The surface this nanobody covers is a mixed one: a strand and adjoining loop that offer acidic and greasy side chains plus exposed backbone, next to a helix with a small hydrophobic patch and an acidic residue. It belongs to a DUF1488 domain-containing protein from Alphaproteobacteria. Everything here is computed, not measured: the complexes are predicted structures, and each mutant is judged on how its modelled interface rates.

The target sequence is: MRLTRGDLLGYDVDRMVVQFTMLHQDRIIQCAISSAAMDALEGGGEVKSDQRVAQFARLRDVIEERTERRFFENVPTTDRPVILRSNDFYGLGTVRARPLHD

The starting nanobody is: QVQLVETGGGLVQPGGSLKLSCAASGSPISSYLVGWYRQAPGKQRELVATMSSRGSTYSEDSVKGRFTISRDNAKNTVYLQMNSLKPEDTAVYYCNAINTANVNGEYWGQGTQVTVSS

Computed backbone of the complex, before any changes:
């Protein structure tokens, strides 16, 4: 069973998360990733709040892969939001979006 | 290669309404995540509302029920309908578009001033 891509929604400045969705067999799975997790994943300097959505977009493939793993770690509790934090990426090293060369 | 131009800002009394427009040129933005941000004096630029290519929207809590983001893909244009305006809505409003299929494309407009004063 696989998750498929849903929508990228926006940055919630009060909770410091980017909200997004994934789909599981046509069900919408509510997801979020903390700004701290994205910073740890990317390894860059300070990212301002108006750049958090763009940051998510460039990291999206890696974030969604980890979201899928987290989601299936907790089967059958599929109704809870999947929230990624820094410790979901501990030990991975930095990851950056790569431009297409072709 | 996408250019965004905002219009519709101005001076308005509290309780009034404005509709902002963001005309895109260069490429269609129908598949982009589009949004409106604002920057009040002395503050960082912050998200106001977004709309995905599928039409899903997100808004900050302080504008929910008062502001509505929309788009017209035939006109390649994004709108922000702003009702029940308050002095704290005073800011420069910026249109934003992100190509979510590809990590290379974030575009900003120049901004349009909205001033709500009694």

Residues are numbered sequentially along each chain, not by an antibody scheme.

In the starting model, CDR2 does much of the work on the strand. The binder's S52, R54 and S56 all engage the target's D7, T50 hydrogen-bonds to the backbone of L9, and Y58 lies against L9 and G10. L33 in CDR1 meets the target's L8. In CDR3, I98 rests on V53 and A54 of the helix, and V103 sits against R58 and A97. From the framework, R45 forms a salt bridge with D50.

## T100Q/V103M in CDR3

Would you expect T100Q/V103M to help this binder engage the target? No, the pair is predicted to hinder engagement badly, so the starting design remains the current lead. T100 has only slight contact with the target's L8 and R60, while V103 nestles against R58 and A97. With both substitutions in place, the model finds no reliable placement for either side chain. Methionine is longer and more flexible than valine, which may disturb that contact, but the two changes can't be separated here.

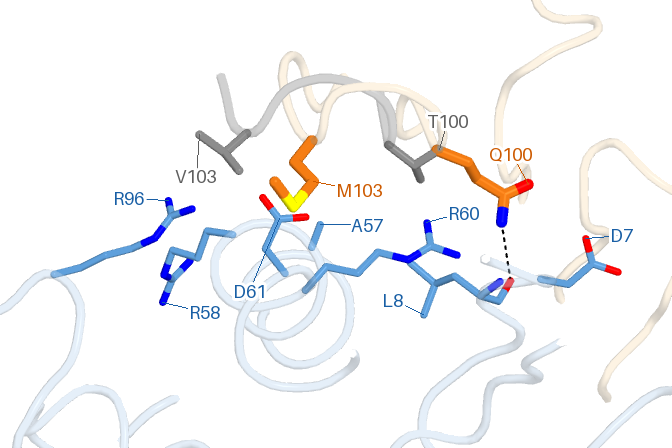
Close-up of T100Q/V103M near the target's L8, R58 and R60, with old side chains gray, new ones orange and the target's residues blue. Here and below, any dashes link polar atoms that lie close in one sampled model; a bond that most other predictions lack is treated as absent in the text.

## S56G in CDR2

What does S56G do to how well the binder recognises the target? Predicted recognition suffers greatly, and the lead stays as it was. S56 hydrogen-bonds to the target's D7 and touches it as well. Glycine has no side chain to do either, and the mutant's pose can't be trusted. Losing that polar partner for an acidic residue is a likely reason for the drop.

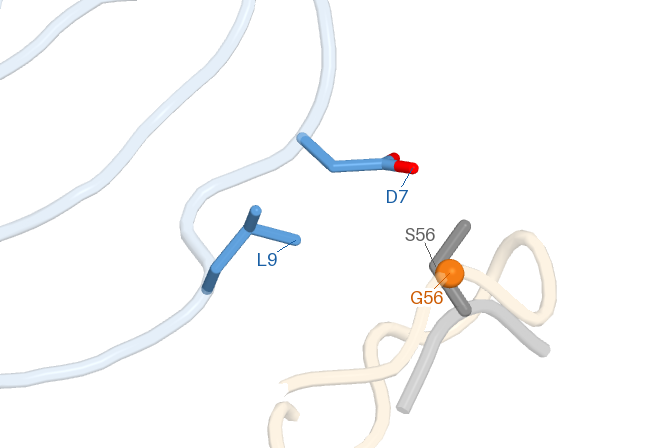
Close-up of S56G beside the target's D7 and L9.

## I98F in CDR3

True or false: I98F makes the binder a weaker binder of the target? False; it is predicted to become a much stronger one, and this mutant is the new current lead. I98 touches V53 and A54 on the target's helix. F98 keeps both and reaches A57 too. The larger aromatic side chain probably covers more of this hydrophobic patch. Other contacts shift as well: Y58 gains Q19 but gives up G10, the binder's D61 pairs with the target's R15, and R54 loses its hydrogen bond to the backbone of R5.

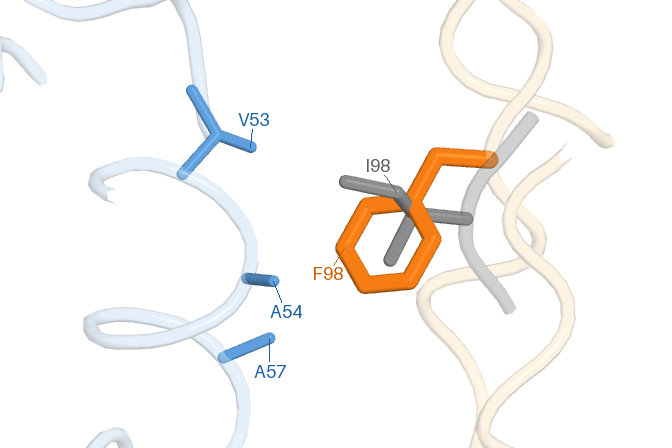
Close-up of I98F against the target's V53, A54 and A57.

## R54Y/E106D in CDR2 and CDR3

Is the R54Y/E106D variant a weaker or stronger partner for the target? Much weaker, by prediction, so F98 is carried forward without these changes. In the lead, R54 forms a salt bridge with the target's D7 and hydrogen-bonds to the backbone of G6. E106 makes only glancing contact with D50 and A54. Tyrosine carries no positive charge to pair with D7, which may explain much of the loss, though E106D came along with it. Neither new residue is placed with confidence.

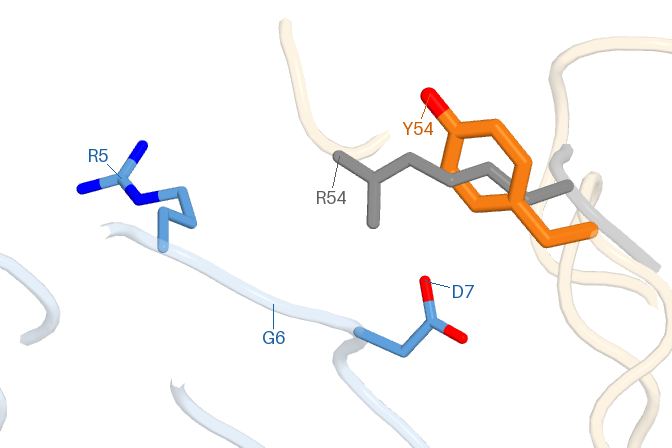
Close-up of R54Y near the target's R5, G6 and D7.

## R54I/F98M in CDR2 and CDR3

Would R54I/F98M be expected to help the binder engage its target? No, predicted engagement falls sharply, and the lead is kept. Two contact points change at once. Isoleucine can't replace the salt bridge from R54 to D7, and methionine takes the place of the aromatic ring resting on V53, A54 and A57. Either loss could plausibly hurt, but the pair doesn't say which matters more, and the modelled pose is unreliable.

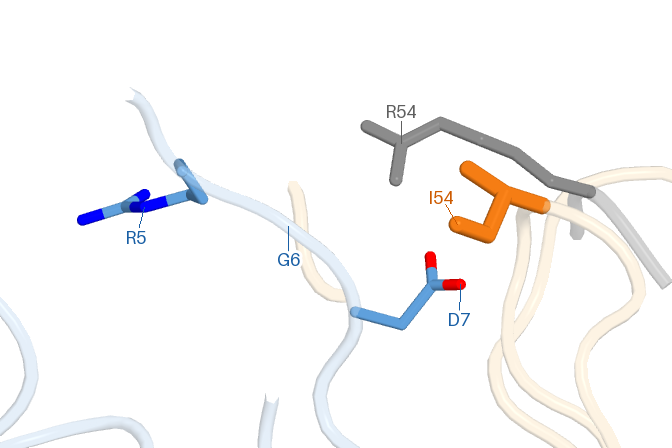
Close-up of R54I near the target's R5, G6 and D7, with the variant laid onto the earlier design's pose.

## Y58H in CDR2

How does Y58H affect the binder's recognition of the target? Recognition is predicted to be far poorer, and Y58 stays in the lead. The tyrosine lies against the target's L9, D12 and Q19. Histidine still touches D12 and gains a hydrogen bond to Q19, but it no longer reaches L9. So a new polar contact doesn't rescue the mutant. Histidine's smaller, more polar ring is perhaps a poorer filler for this spot.

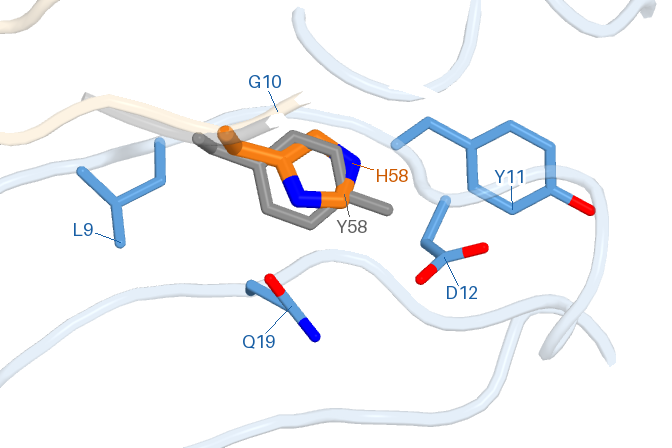
Close-up of Y58H among the target's L9, D12 and Q19.

## S56H/T100A in CDR2 and CDR3

True or false: S56H/T100A makes the binder a weaker binder of the target? True, it is predicted to be much weaker, and the lead is unchanged. S56 brings a hydrogen bond to the target's D7, while T100 only grazes L8 and R60. Histidine is far bulkier than serine and may crowd the space beside D7. Alanine, for its part, removes threonine's polar group. The model holds neither new side chain in a dependable position, and the effects remain tangled.

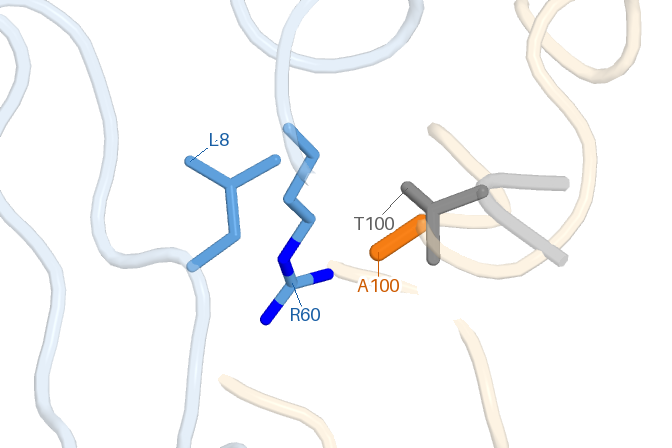
Close-up of T100A near the target's L8 and R60.

## S52Q/Y58S in CDR2

Is the S52Q/Y58S mutant a weaker or stronger partner for the target? Weaker by a wide margin, the prediction says, so both original residues remain. S52 hydrogen-bonds to the target's D7, and Y58 covers L9, D12 and Q19. Serine at 58 is too small to cover the same ground as an aromatic ring, a likely contributor to the loss. S52Q may add to it, but the combination can't show by how much.

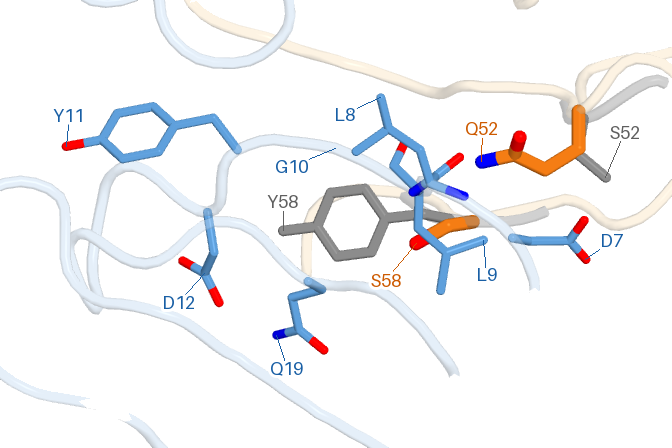
Close-up of S52Q/Y58S near the target's D7, L9, D12 and Q19, with the variant laid onto the earlier design's pose.

## L33P/S56V in CDR1 and CDR2

Would you expect L33P/S56V to improve engagement with the target? No, it is predicted to hinder it severely, and the lead carries on unaltered. L33 makes a greasy contact with the target's L8, and S56 hydrogen-bonds to D7. Valine can't make a side-chain hydrogen bond, and proline restricts the backbone, so there is a plausible cost at each site. No dependable pose emerges to apportion it.

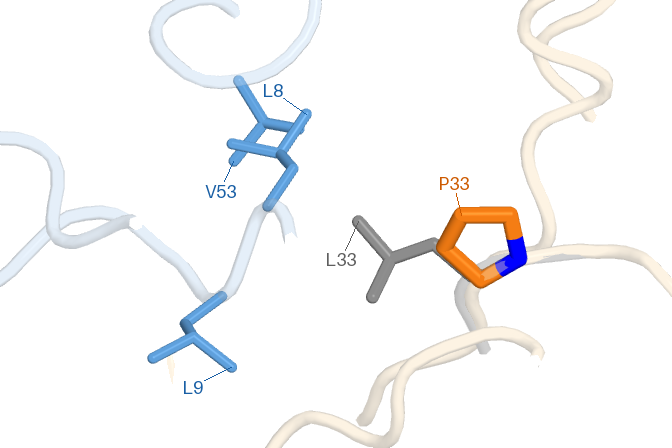
Close-up of L33P near the target's L8, L9 and V53, with the variant laid onto the earlier design's pose.

## S56T/F98I in CDR2 and CDR3

What happens to target recognition with S56T/F98I? It is predicted to suffer heavily, leaving the lead in place. T56 keeps the hydrogen bond to the target's D7 and even adds contact with L9. I98, however, touches only V53, where F98 also covered A54 and A57. Since I98F alone brought a large predicted gain, undoing it is the likelier cause, though S56T hasn't been tested by itself.

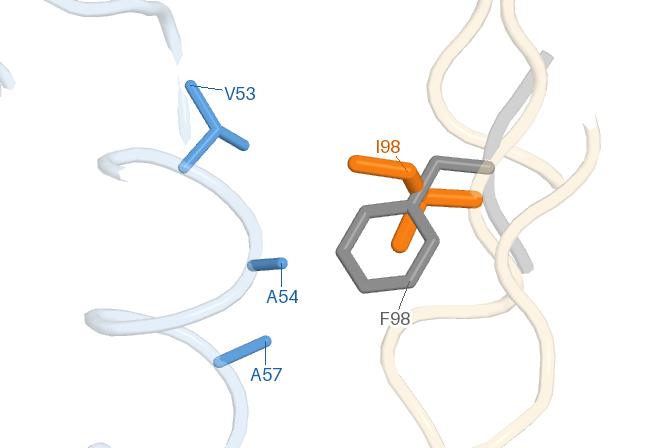
Close-up of F98I against the target's V53, A54 and A57.

## T50V/T100E in CDR2 and CDR3

True or false: T50V/T100E makes this a weaker binder of the target? True, and by a large predicted margin; the lead stays put. E100 does form a salt bridge with the target's R60, where T100 had only faint contact. But V50 merely touches L9, whereas T50 hydrogen-bonds to its backbone. Valine's side chain can't replace that bond, which may outweigh the new charge pair.

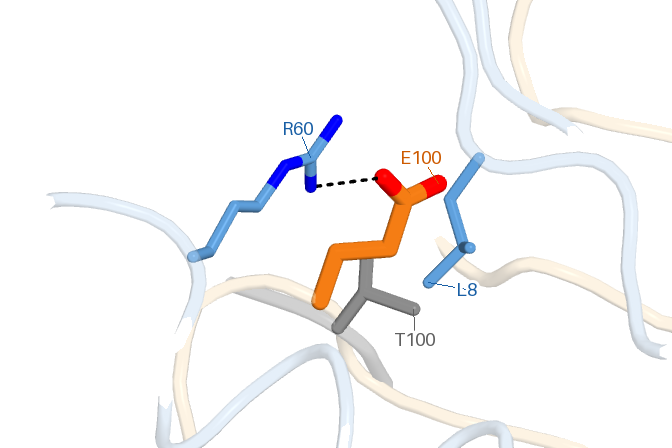
Close-up of T100E near the target's L8 and R60.

## F98V/T100Y in CDR3

Is the F98V/T100Y variant a weaker or stronger partner for the target? Much weaker, according to the prediction, so it is set aside. F98 spans V53, A54 and A57 on the target's helix. Valine is smaller and has no aromatic ring, so it probably covers less of that patch. T100Y puts a bulky ring nearby, and its share of the damage is unknown. Neither residue settles into a trustworthy position.

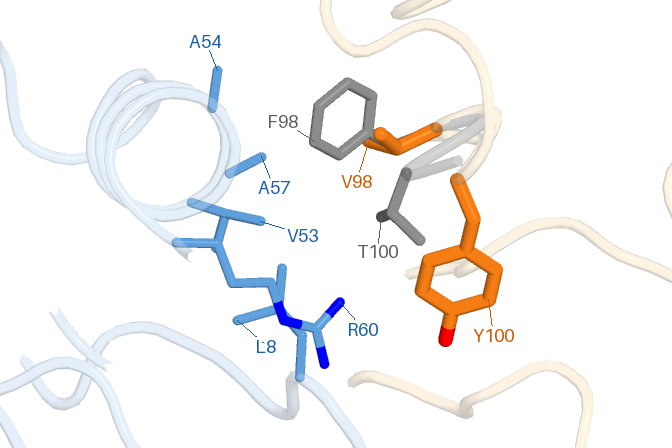
Close-up of F98V/T100Y near the target's V53, A54, A57 and R60, with the variant laid onto the earlier design's pose.

## T100H in CDR3

Would T100H be expected to help the binder engage the target? No, it is predicted to hinder engagement strongly, and T100 is retained. This time the substitution stands alone, so the result belongs to it. Yet T100 only brushes the target's L8 and R60, and the mutant yields no dependable pose. The contacts don't explain why the drop is so large.

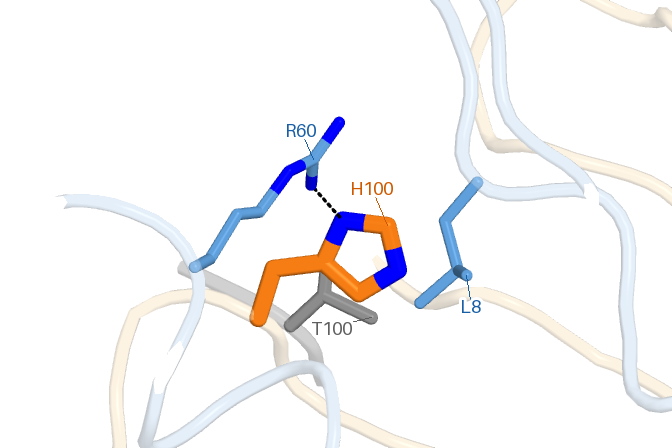
Close-up of T100H near the target's L8 and R60.

## R54N in CDR2

How does R54N change the binder's recognition of the target? Predicted recognition drops steeply, and R54 stays. This substitution is also on its own. Asparagine is polar but shorter and uncharged, so it can't form the salt bridge that arginine makes with the target's D7. That missing charge is a reasonable explanation, and it also fits the poor results with tyrosine and isoleucine here.

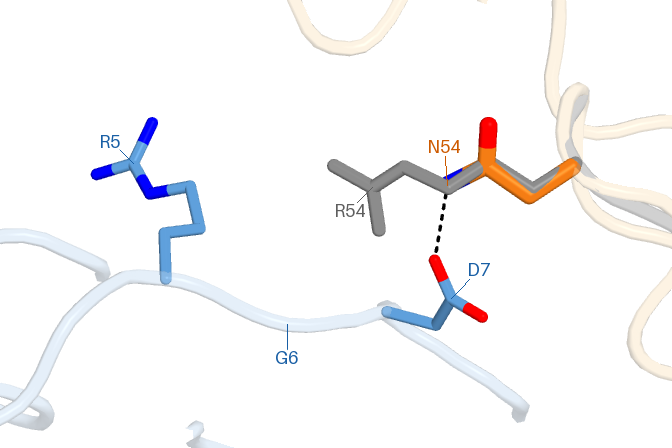
Close-up of R54N near the target's R5, G6 and D7.

## S56N in CDR2

True or false: S56N makes the binder a weaker binder of the target? True, it is predicted to be weaker, plainly though not drastically, and the lead is kept. N56 retains the hydrogen bond to the target's D7, and Q44 in the binder's framework gains one to S49. On contacts alone this looks no worse, so they don't account for the result.

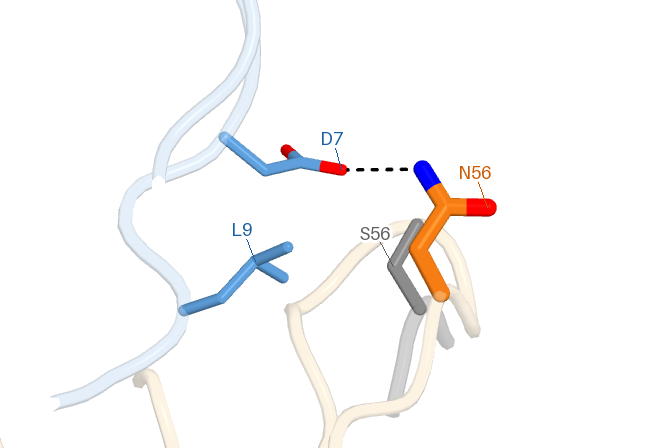
Close-up of S56N beside the target's D7 and L9.

## L33F/T50R in CDR1 and CDR2

Is the L33F/T50R mutant a weaker or stronger partner for the target? Far weaker, by prediction, and the lead is unchanged. The binder also sits differently on the target. F33 now meets D61, V62 and E65 instead of L8, and R50 forms a salt bridge with the target's D61 instead of bonding to the backbone of L9. The new contacts look respectable, but they belong to another pose. Two larger side chains may simply not fit the original one.

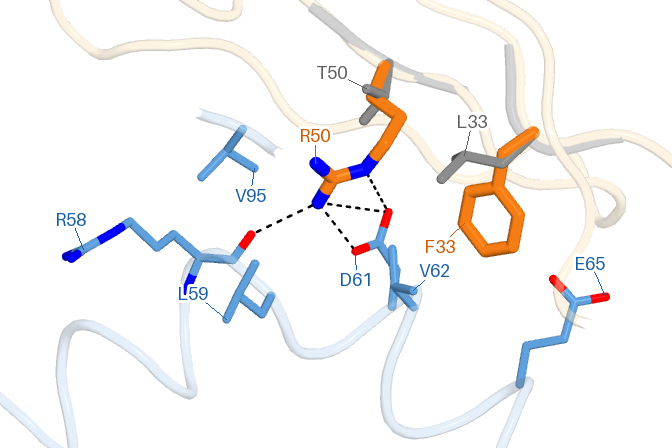
Close-up of L33F/T50R near the target's D61, V62 and E65, with the old binder laid onto the new pose.

## Y58F/T100D in CDR2 and CDR3

Would you expect Y58F/T100D to help the binder engage the target? Yes, it is predicted to help, by a clear margin, and this mutant becomes the current lead. F58 keeps its contact with the target's D12 and Q19 but gives up L9. D100 forms a salt bridge with R60, where T100 made only light contact. The opposite charges offer a plausible reason for the gain, but the two substitutions arrived together, so neither can claim it.

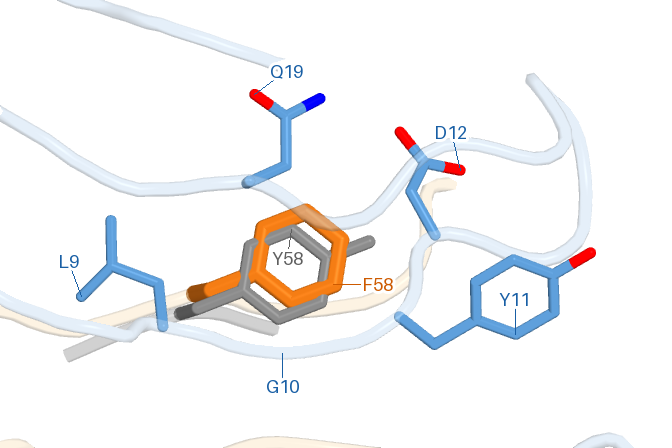
Close-up of Y58F near the target's L9, D12 and Q19.

## What this target wants from a binder

The best design overall carries I98F, Y58F and T100D, and is predicted to bind far better than the starting nanobody: QVQLVETGGGLVQPGGSLKLSCAASGSPISSYLVGWYRQAPGKQRELVATMSSRGSTFSEDSVKGRFTISRDNAKNTVYLQMNSLKPEDTAVYYCNAFNDANVNGEYWGQGTQVTVSS

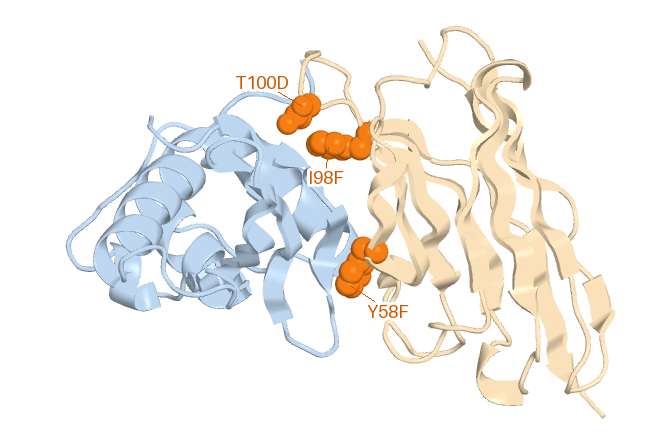
The whole final complex, target pale blue and binder pale orange, with the side chains that differ from the start shown as orange spheres.

The predictions favor a large aromatic side chain at 98, facing the target's V53, A54 and A57. Phenylalanine clearly beats isoleucine there; methionine and valine also did badly, but only alongside other changes.

Around the target's D7, they favor arginine at 54 and serine at 56. No uncharged replacement for R54 held up. At 56, glycine and asparagine each lose on their own, so a hydrogen bond to D7 seems useful but not sufficient. S52 also engages D7, though its one replacement came with another change.

Position 58 seems to want an aromatic ring, either tyrosine or phenylalanine, with histidine a poor substitute. T50, which bonds to the backbone of L9, and L33, which sits on L8 and L9, are best left alone, though the evidence there comes only from paired substitutions.

Position 100 is delicate. Aspartate, facing the target's R60, appears in the best design, while histidine alone does badly. Glutamate makes the same kind of salt bridge but failed beside T50V, so a charge pair is no guarantee. The broader advice is to keep the pose that works, match charge with charge, and avoid trading a settled contact for a merely plausible new one.